# A nanobody against a gammaproteobacterial aminopeptidase

The target was an aminopeptidase from Gammaproteobacteria, possibly a single domain of it: MEMINRKLYPELDLLLWDMHNTYVEPETAFRIYEERWRYVDKTKISESEERLIADLVKDFGGGIFMPA

The starting binder was a 116-residue nanobody: QVQLQESGGGLVQPGGSLRLSCAASGDVDSIYTVGWYRQSPGKQRELVATISFGGHTRHVYSVKGRFTISRENAKNAWYLQMNSLKPEDTGVYYCHAETFKGVQSWGQGTQVTVSS

Predicted complex (target, then binder):
């Protein structure tokens, strides 16, 4: 899975408050989504961002999404 | 495996309201989308509404403004609030789940009857 441009994914971009790089490793993005899910505004997630998360869950979570 | 159990069906007069519930057990963290389907006698089962794991909802045109799908994360439960019920809403309502890997599960269904 390719490096992720955080600027395409508004909720991910917000969750990466402590990182500066525009491109982020997919496994890092997956862990950030799980660890920081409580900060996601579920009313604002686009269908494209949901597809990204579903792909990350398949690739790194074995089909299981376990938000903290 | 995901197991689903519906409740909340019944008999109601036209214009009335019902709230259906769907409780999930098993591999609930694998669930990607939950939906409500309905089946009238002699017809195929049809989609009513869906809600994704991220909260994105869709409702078919015939129920827009009258039905609302929602989720309650603390209970692994989903709801279908049905307002302004019409006789054509009569049928068996099924809860459906699809996992991130595409595995589907169905509940047993709950009867909704809208009659004078």
């Amino acid at each position: 899975m390719e490096m992720i441009n955080r600027k395409l994914y508004p909720e991910l971009d917000l969750l990466l408050w402590d990182m500066h790089n525009t491109y982020v490793e997919p496994e890092t993005a997956f862990r950030i989504y799980e660890e920081r899910w409580r900060y996601v505004d579920k009313t604002k997630i686009s269908e494209s961002e949901e597809r990204l998360i579903a792909d990350l869950v398949k690739d790194f979570g074995g089909g299981i999404f376990m938000p903290a | 495996q995901v197991q689903l159990q519906e409740s909340g069906g019944g008999l109601v007069q036209p214009g009335g309201s019902l709230r259906l519930s769907c409780a999930a057990s098993g591999d609930v963290d694998s669930i990607y989308t939950v939906g409500w389907y309905r089946q009238s006698p002699g017809k195929q089962r049809e989609l009513v509404a869906t809600i994704s794991f991220g909260g994105h909802t869709r409702h078919v045109y015939s129920v827009k403004g009258r039905f609302t799908i929602s989720r309650e994360n603390a209970k692994n439960a989903w709801y279908l609030q049905m307002n302004s019920l019409k006789p054509e809403d009569t049928g068996v309502y099924y809860c459906h789940a699809e996992t991130f890997k595409g595995v589907q599960s169905w509940g047993q269904g709950t009867q909704v009857t809208v009659s004078s």

Residues are numbered sequentially along each chain, without an antibody numbering scheme. The target site comprised helical residues, including W37, E47, E50, I53, A54, V57 and K58, and loop residues, including I45 and the stretch from G62 to M66. The binder met it with D29 and Y32 from CDR1, S52 and F53 from CDR2, and F100 and K101 from CDR3.

Every structure and effect described here was computed, and none was confirmed by experiment. Each mutant was built on the best design up to that point, the current lead, and compared with it.

## The CDR2 and CDR3 margins

The first mutant carried H56L in CDR2, where the histidine had only grazed target I45, E47 and E50. Bearing this substitution, the binder was predicted to bind much less strongly, and the change was dropped. The model could not place the mutant reliably, and the histidine's faint contacts did not explain so large a loss.

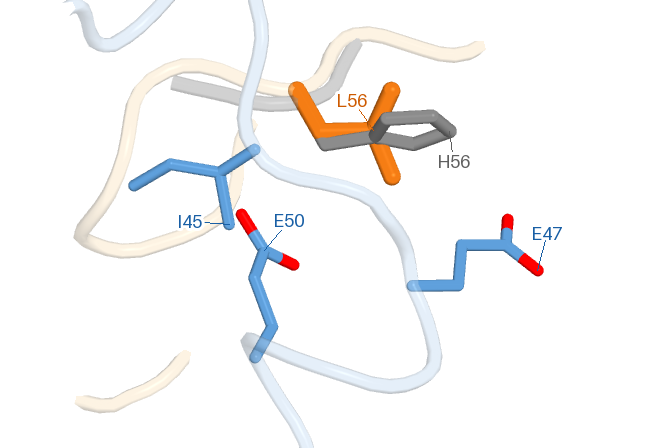
H56L laid onto the earlier design's pose near target I45, E47 and E50, with the old side chain gray, the new one orange and target residues blue. Dashes in these pictures mark polar contacts in a single prediction; the discussion ignores those that don't recur across predictions.

K101F replaced a CDR3 lysine that had hydrogen-bonded to the backbone of target G62 and rested against G63. With this change the complex was expected to be more stable, and the mutant became the current lead. The phenylalanine gave up the hydrogen bond but lay across target K58, G62 and G63. Glycines leave the backbone exposed, and a flat ring probably covered it better than a flexible, charged chain.

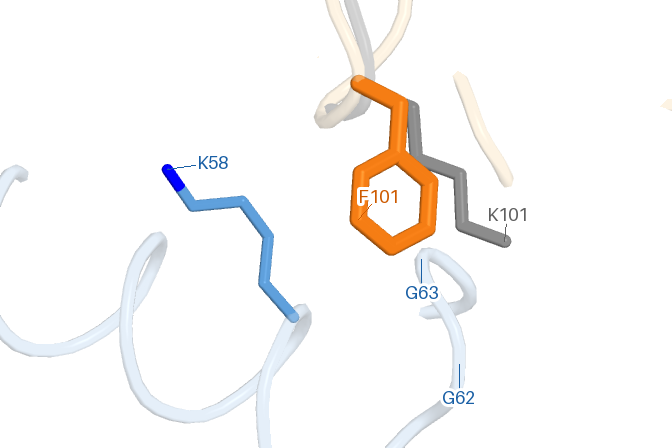
K101F beside target K58, G62 and G63.

Next came D29Y/G54M/Q104S. Binder D29 had formed a main-chain hydrogen bond with target F65 and touched M66; G54 had brushed target K42, I45 and E50; Q104 had no lasting contact. The mutant was predicted to bind more avidly than the current lead, and all three changes were carried forward. Y29 kept the aspartate's contacts and S104 stayed off the target, while M54 reached target W37, I45, E50 and I53. Binder H56 also gained hydrogen bonds to target E50 and the I45 backbone. Added nonpolar contact at position 54 may have helped, though no change was isolated.

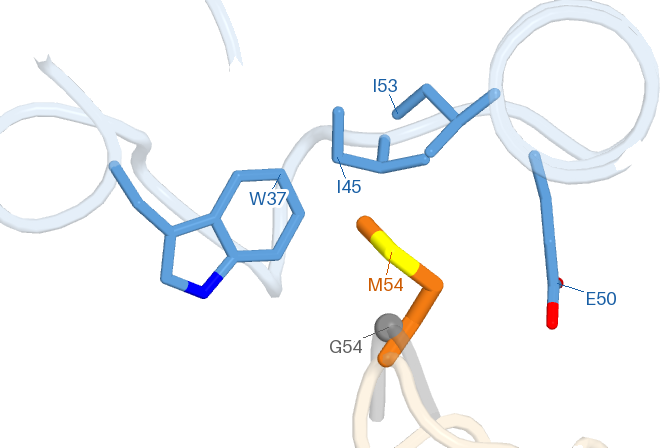
G54M among target W37, I45, E50 and I53.

## The central aromatics and their neighbours

In S30T/F53L/F100W, the serine had skimmed target G63, F53 had lain against target E50, I53 and F65, and F100 against target A54, V57, G63 and F65. Predicted affinity declined sharply from the current lead, which was retained. No dependable pose emerged. Shrinking one central ring while enlarging the other may have spoiled the fit around target F65.

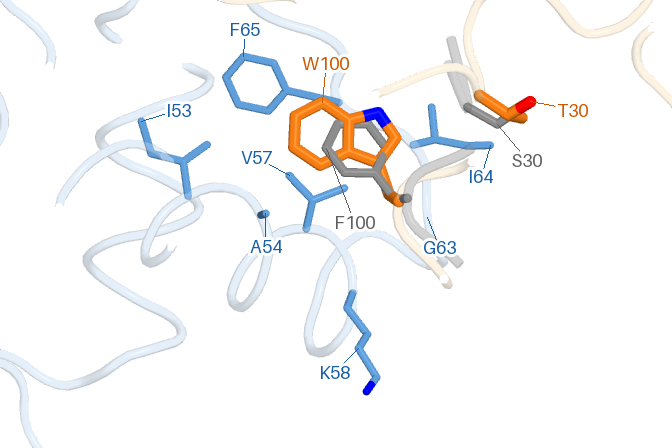
F100W and S30T, with target I53, A54, V57, K58 and G63 to F65.

Y29L/F53V/R58N altered the tyrosine bonded to the target F65 backbone, the F53 ring, and an arginine that formed a salt bridge with target E47. In the modelled complex this was a strongly affinity-reducing combination, and it was discarded. L29 lost the backbone bond and touched target I64 instead, while V53 and N58 made no persistent contact. Binder Y32 gained a hydrogen bond to target E50, apparently too little to offset these losses.

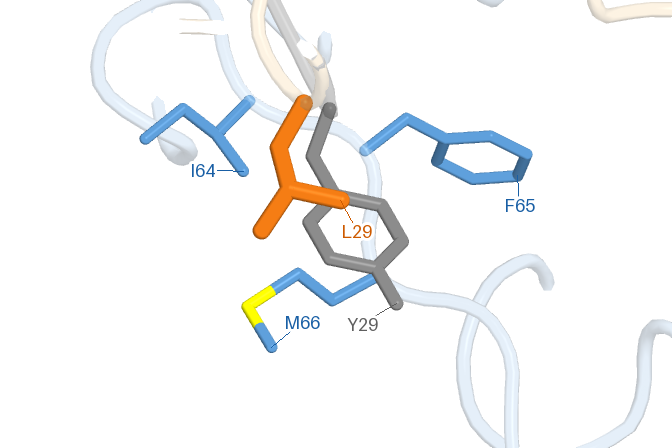
Y29L beside target I64, F65 and M66.

Y32N/S52T/F101Y changed a tyrosine resting on target A54, a serine hydrogen-bonded to target E50, and the ring covering target K58, G62 and G63. Bearing these substitutions, the binder was predicted to bind less strongly, so the lead stood. T52 kept its bond and Y101 added hydrogen bonds to the target backbone at K58 and G63, but N32 fell out of contact. That loss may have outweighed the new bonds, which pay little when they merely replace bonds to water.

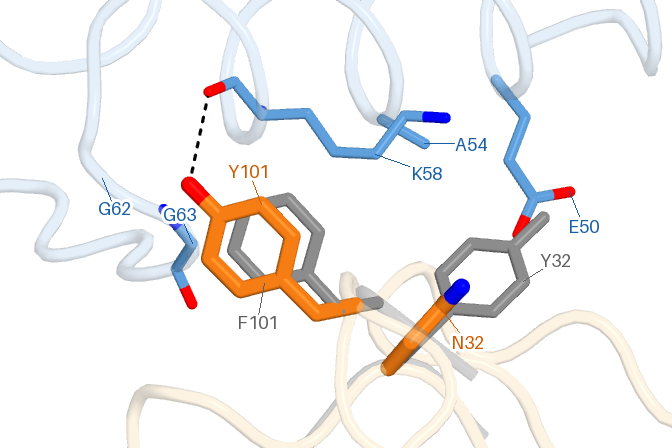
F101Y and Y32N, with target E50, A54, K58, G62 and G63.

## CDR2 along the target helix

R58P replaced the binder arginine paired with target E47. The complex was expected to be about as stable as before, and the arginine was kept. Proline made no sustained contact, suggesting that the salt bridge contributed little in this lead, or that a stiffer backbone compensated for its loss.

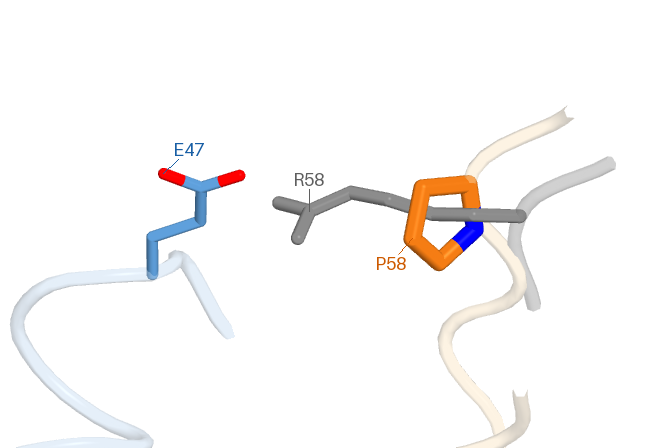
R58P near target E47.

M54A shortened the binder side chain that had spanned target W37, I45, E50 and I53. The mutant was predicted to bind more avidly than the current lead and took its place. Alanine still touched target W37 and I45 but withdrew from E50 and I53. A methyl group was apparently enough here, and the methionine may have crowded binder F53, which reached target W37 in the new lead.

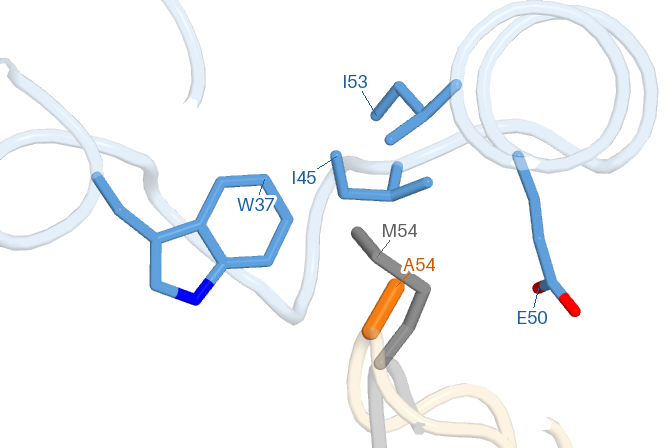
M54A among target W37, I45, E50 and I53.

F53Y added a hydroxyl to the binder ring lodged among target W37, E50, I53 and F65. Predicted affinity fell far below that of the current lead, and phenylalanine stayed. The model found no convincing placement for the mutant. The largely nonpolar pocket probably offered the hydroxyl neither room nor a good partner.

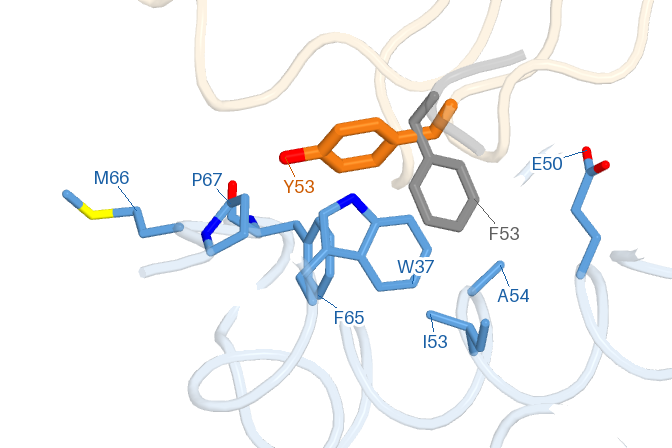
F53Y laid onto the earlier design's pose, with target W37, E50, I53, A54 and F65 to P67.

## Around target E47 and E50

S30R/Y32R/H56L came next. Binder S30 had lightly touched target G63 and I64, Y32 had hydrogen-bonded to target E50 and rested on A54, and H56 now only grazed target I45, E47 and E50. In the modelled complex this was a strongly affinity-enhancing combination, and it became the current lead.

R30 hydrogen-bonded to the target G62 backbone and lay against I64. R32 formed a salt bridge with target E50 while still touching A54, and L56 settled against target E47. Binder S52 now pressed on target E50, and F53 also reached target A54. The arginines plausibly supplied the gain by combining reach with polar bonding, although neither was tested alone. H56L by itself had been heavily penalized in the starting design, so its effect either depended on context or was outweighed here.

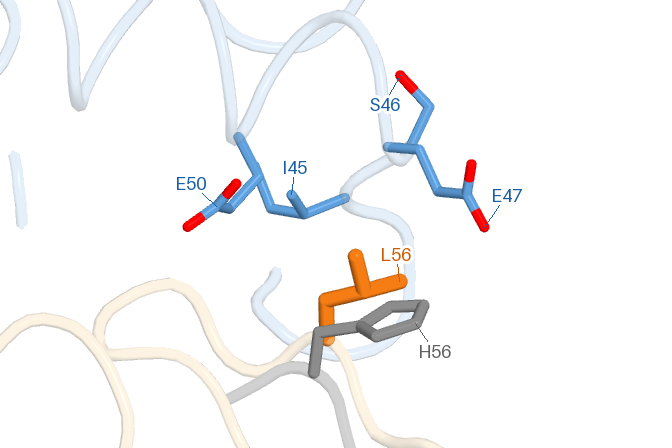
H56L beside target I45, S46, E47 and E50.

R32H/L56Y/F101D replaced the arginine bridging to target E50, the leucine against target E47, and the ring over target K58, G62 and G63. Bearing these substitutions, the binder was predicted to bind far less strongly, and none was kept. H32 retained only a hydrogen bond to E50, Y56 gained one to E47, and D101 scarcely reached the glycines. Losing both the charge pair and the aromatic cover probably cost more than the new bond returned.

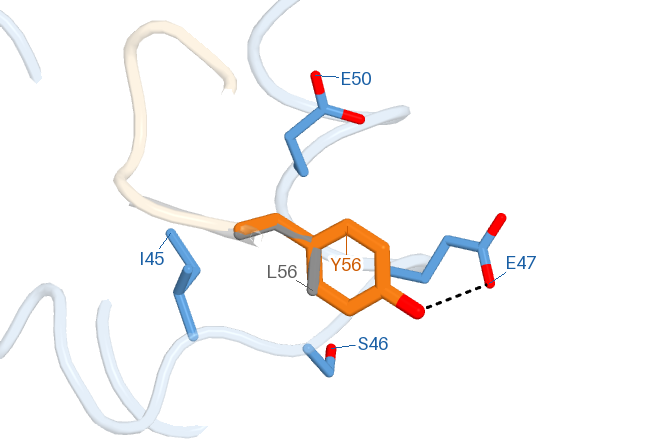
L56Y beside target I45, S46, E47 and E50.

F53L was then tried alone, at a ring that now contacted target W37, E50, I53, A54 and F65. The complex was expected to be much less stable, leaving the lead unchanged. No trustworthy pose was obtained. Since leucine is also nonpolar, the pocket seemed to require the size and flat shape of phenylalanine as well.

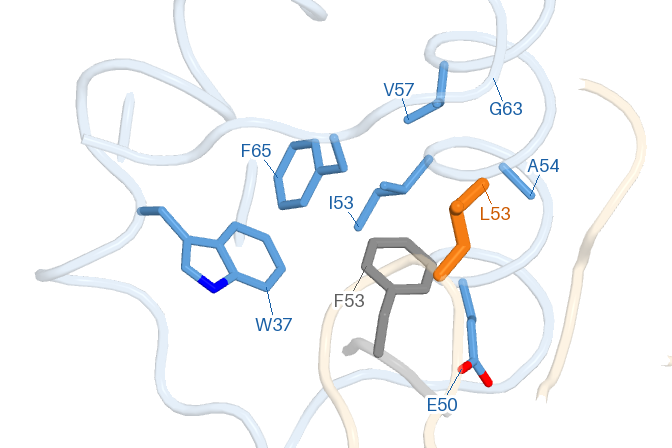
F53L among target W37, E50, I53, A54, V57, G63 and F65.

R58H exchanged the binder arginine that both leaned on target E47 and formed a salt bridge with it. The mutant was predicted to bind far less avidly than the current lead and was set aside. Histidine, shorter and mostly uncharged, lost touch with the target. Yet proline had shed the same bridge without penalty in an earlier lead. The bridge may have mattered more by now, but the contacts alone did not explain the difference.

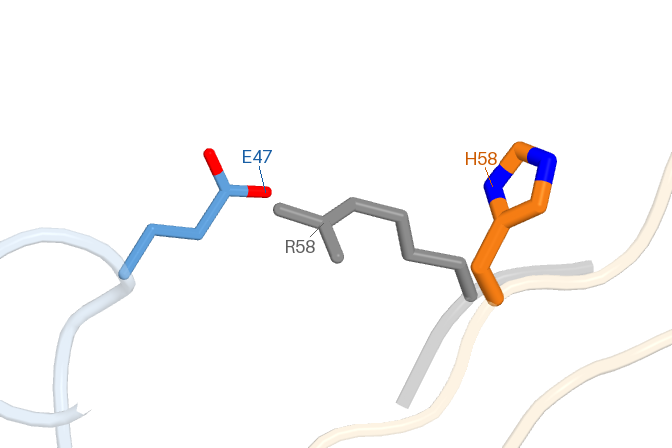
R58H near target E47.

## The target's G62 to M66 loop and the adjoining helix

Y29F/F53L/F101L changed three binder rings: one beside target F65 and M66, one in the central pocket, and one over target K58, G62 and G63. Predicted affinity dropped steeply, and the lead was retained. F29 preserved the backbone bond, but L53 held only target W37 and F65, and L101 lost G62. The salt bridge from binder R32 to target E50 also disappeared. Given its result alone, F53L was the likeliest cause, perhaps by loosening the neighbouring contacts.

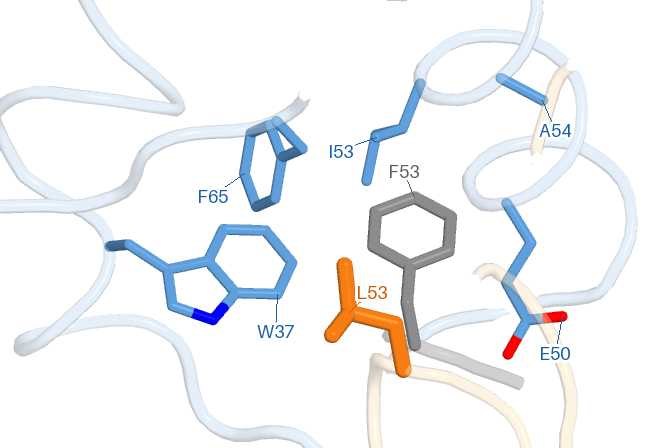
F53L with target W37, E50, I53, A54 and F65.

Y29H/F100W/F101I altered the tyrosine bonded to target F65 and both CDR3 rings, which together covered target A54, V57, K58, G62, G63 and F65. This combination was computed to be strongly affinity-reducing and was not adopted. The mutant could not be positioned with confidence, like the earlier one containing F100W. Tryptophan may have been too bulky there, though it was never tested alone.

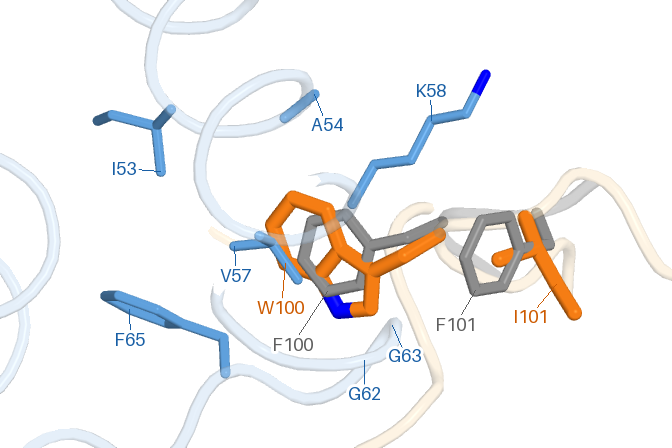
F100W and F101I, with target I53, A54, V57, K58, G62, G63 and F65.

In Y29A/R32Y/S52M, the tyrosine had been bonded to the target F65 backbone, while the arginine and serine had both engaged target E50. Bearing these substitutions, the binder was predicted to bind much less strongly, and the lead stayed. A29 lost the backbone bond, and Y32 touched only target A54. M52 still met target E50, and binder A54 gained a backbone hydrogen bond to it. Alanine, like leucine before it, had not sustained the bond at position 29, suggesting that the side chain helps position the main chain.

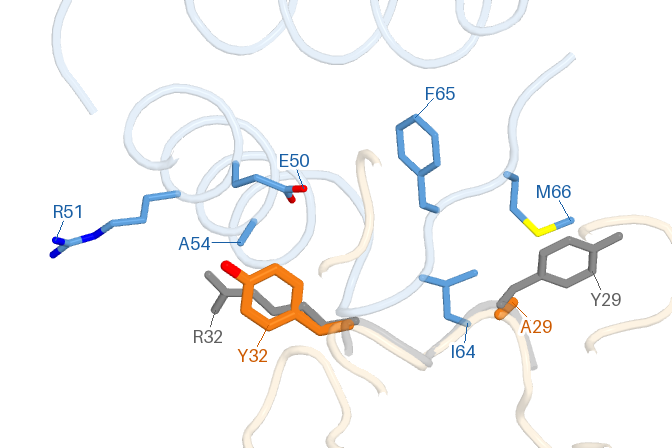
Y29A and R32Y, with target E50, R51, A54 and I64 to M66.

R32K/A54T/F100Y changed the arginine paired with target E50, the alanine against target W37 and I45, and the ring over target A54, V57, G63 and F65. The complex was expected to be far less stable, and these changes were discarded. Y100 kept the same partners, but K32, despite its charge, formed no salt bridge. T54 additionally touched target E50, while binder F53 lost target W37 and S52 lost E50. Lysine's different geometry and renewed crowding at position 54 may both have contributed.

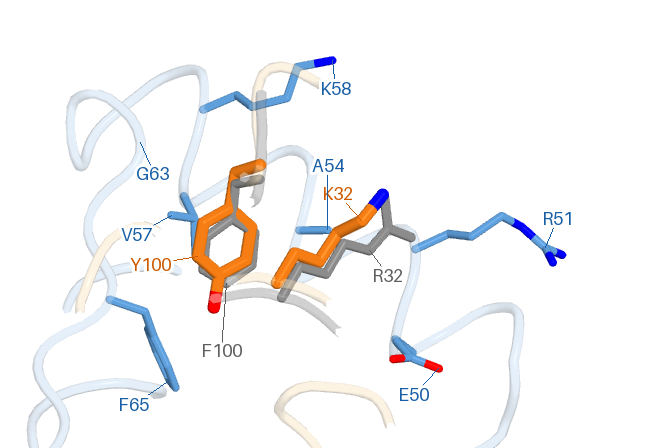
F100Y and R32K, with target E50, R51, A54, V57, K58, G63 and F65.

## What the target wants

The best design carried D29Y/S30R/Y32R/G54A/H56L/K101F/Q104S and had a confidently modelled interface, with predicted binding far stronger than at the start. Its sequence was: QVQLQESGGGLVQPGGSLRLSCAASGDVYRIRTVGWYRQSPGKQRELVATISFAGLTRHVYSVKGRFTISRENAKNAWYLQMNSLKPEDTGVYYCHAETFFGVSSWGQGTQVTVSS

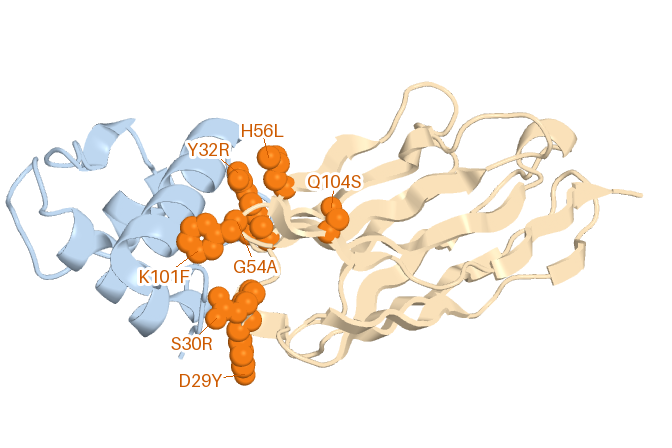
The whole final complex, with the target pale blue, the binder pale orange and side chains that differ from the start as orange spheres.

The predictions favored a core of binder phenylalanines: F53 among target W37, I53 and F65, F100 over target A54, V57 and F65, and F101 across target K58, G62 and G63. They also favored a small residue at binder position 54, with alanine preferred to methionine.

Around that core, the favored design used arginines: R32 for target E50, R58 for target E47, and R30 for the target G62 backbone. Binder Y29 maintained the main-chain bond to target F65, while S52 and L56 lay against the two glutamates. Support for Y29, R30, R32 and L56 came only from combined changes.

The clearest things to avoid were leucine or tyrosine at binder position 53 and, in the best design, histidine at 58. Tryptophan at 100, non-aromatic replacements of F101 and replacements of R32 appeared only in poorly ranked combinations. Extra hydrogen bonds did not rescue mutants that had given up close packing or the charge pair with target E50.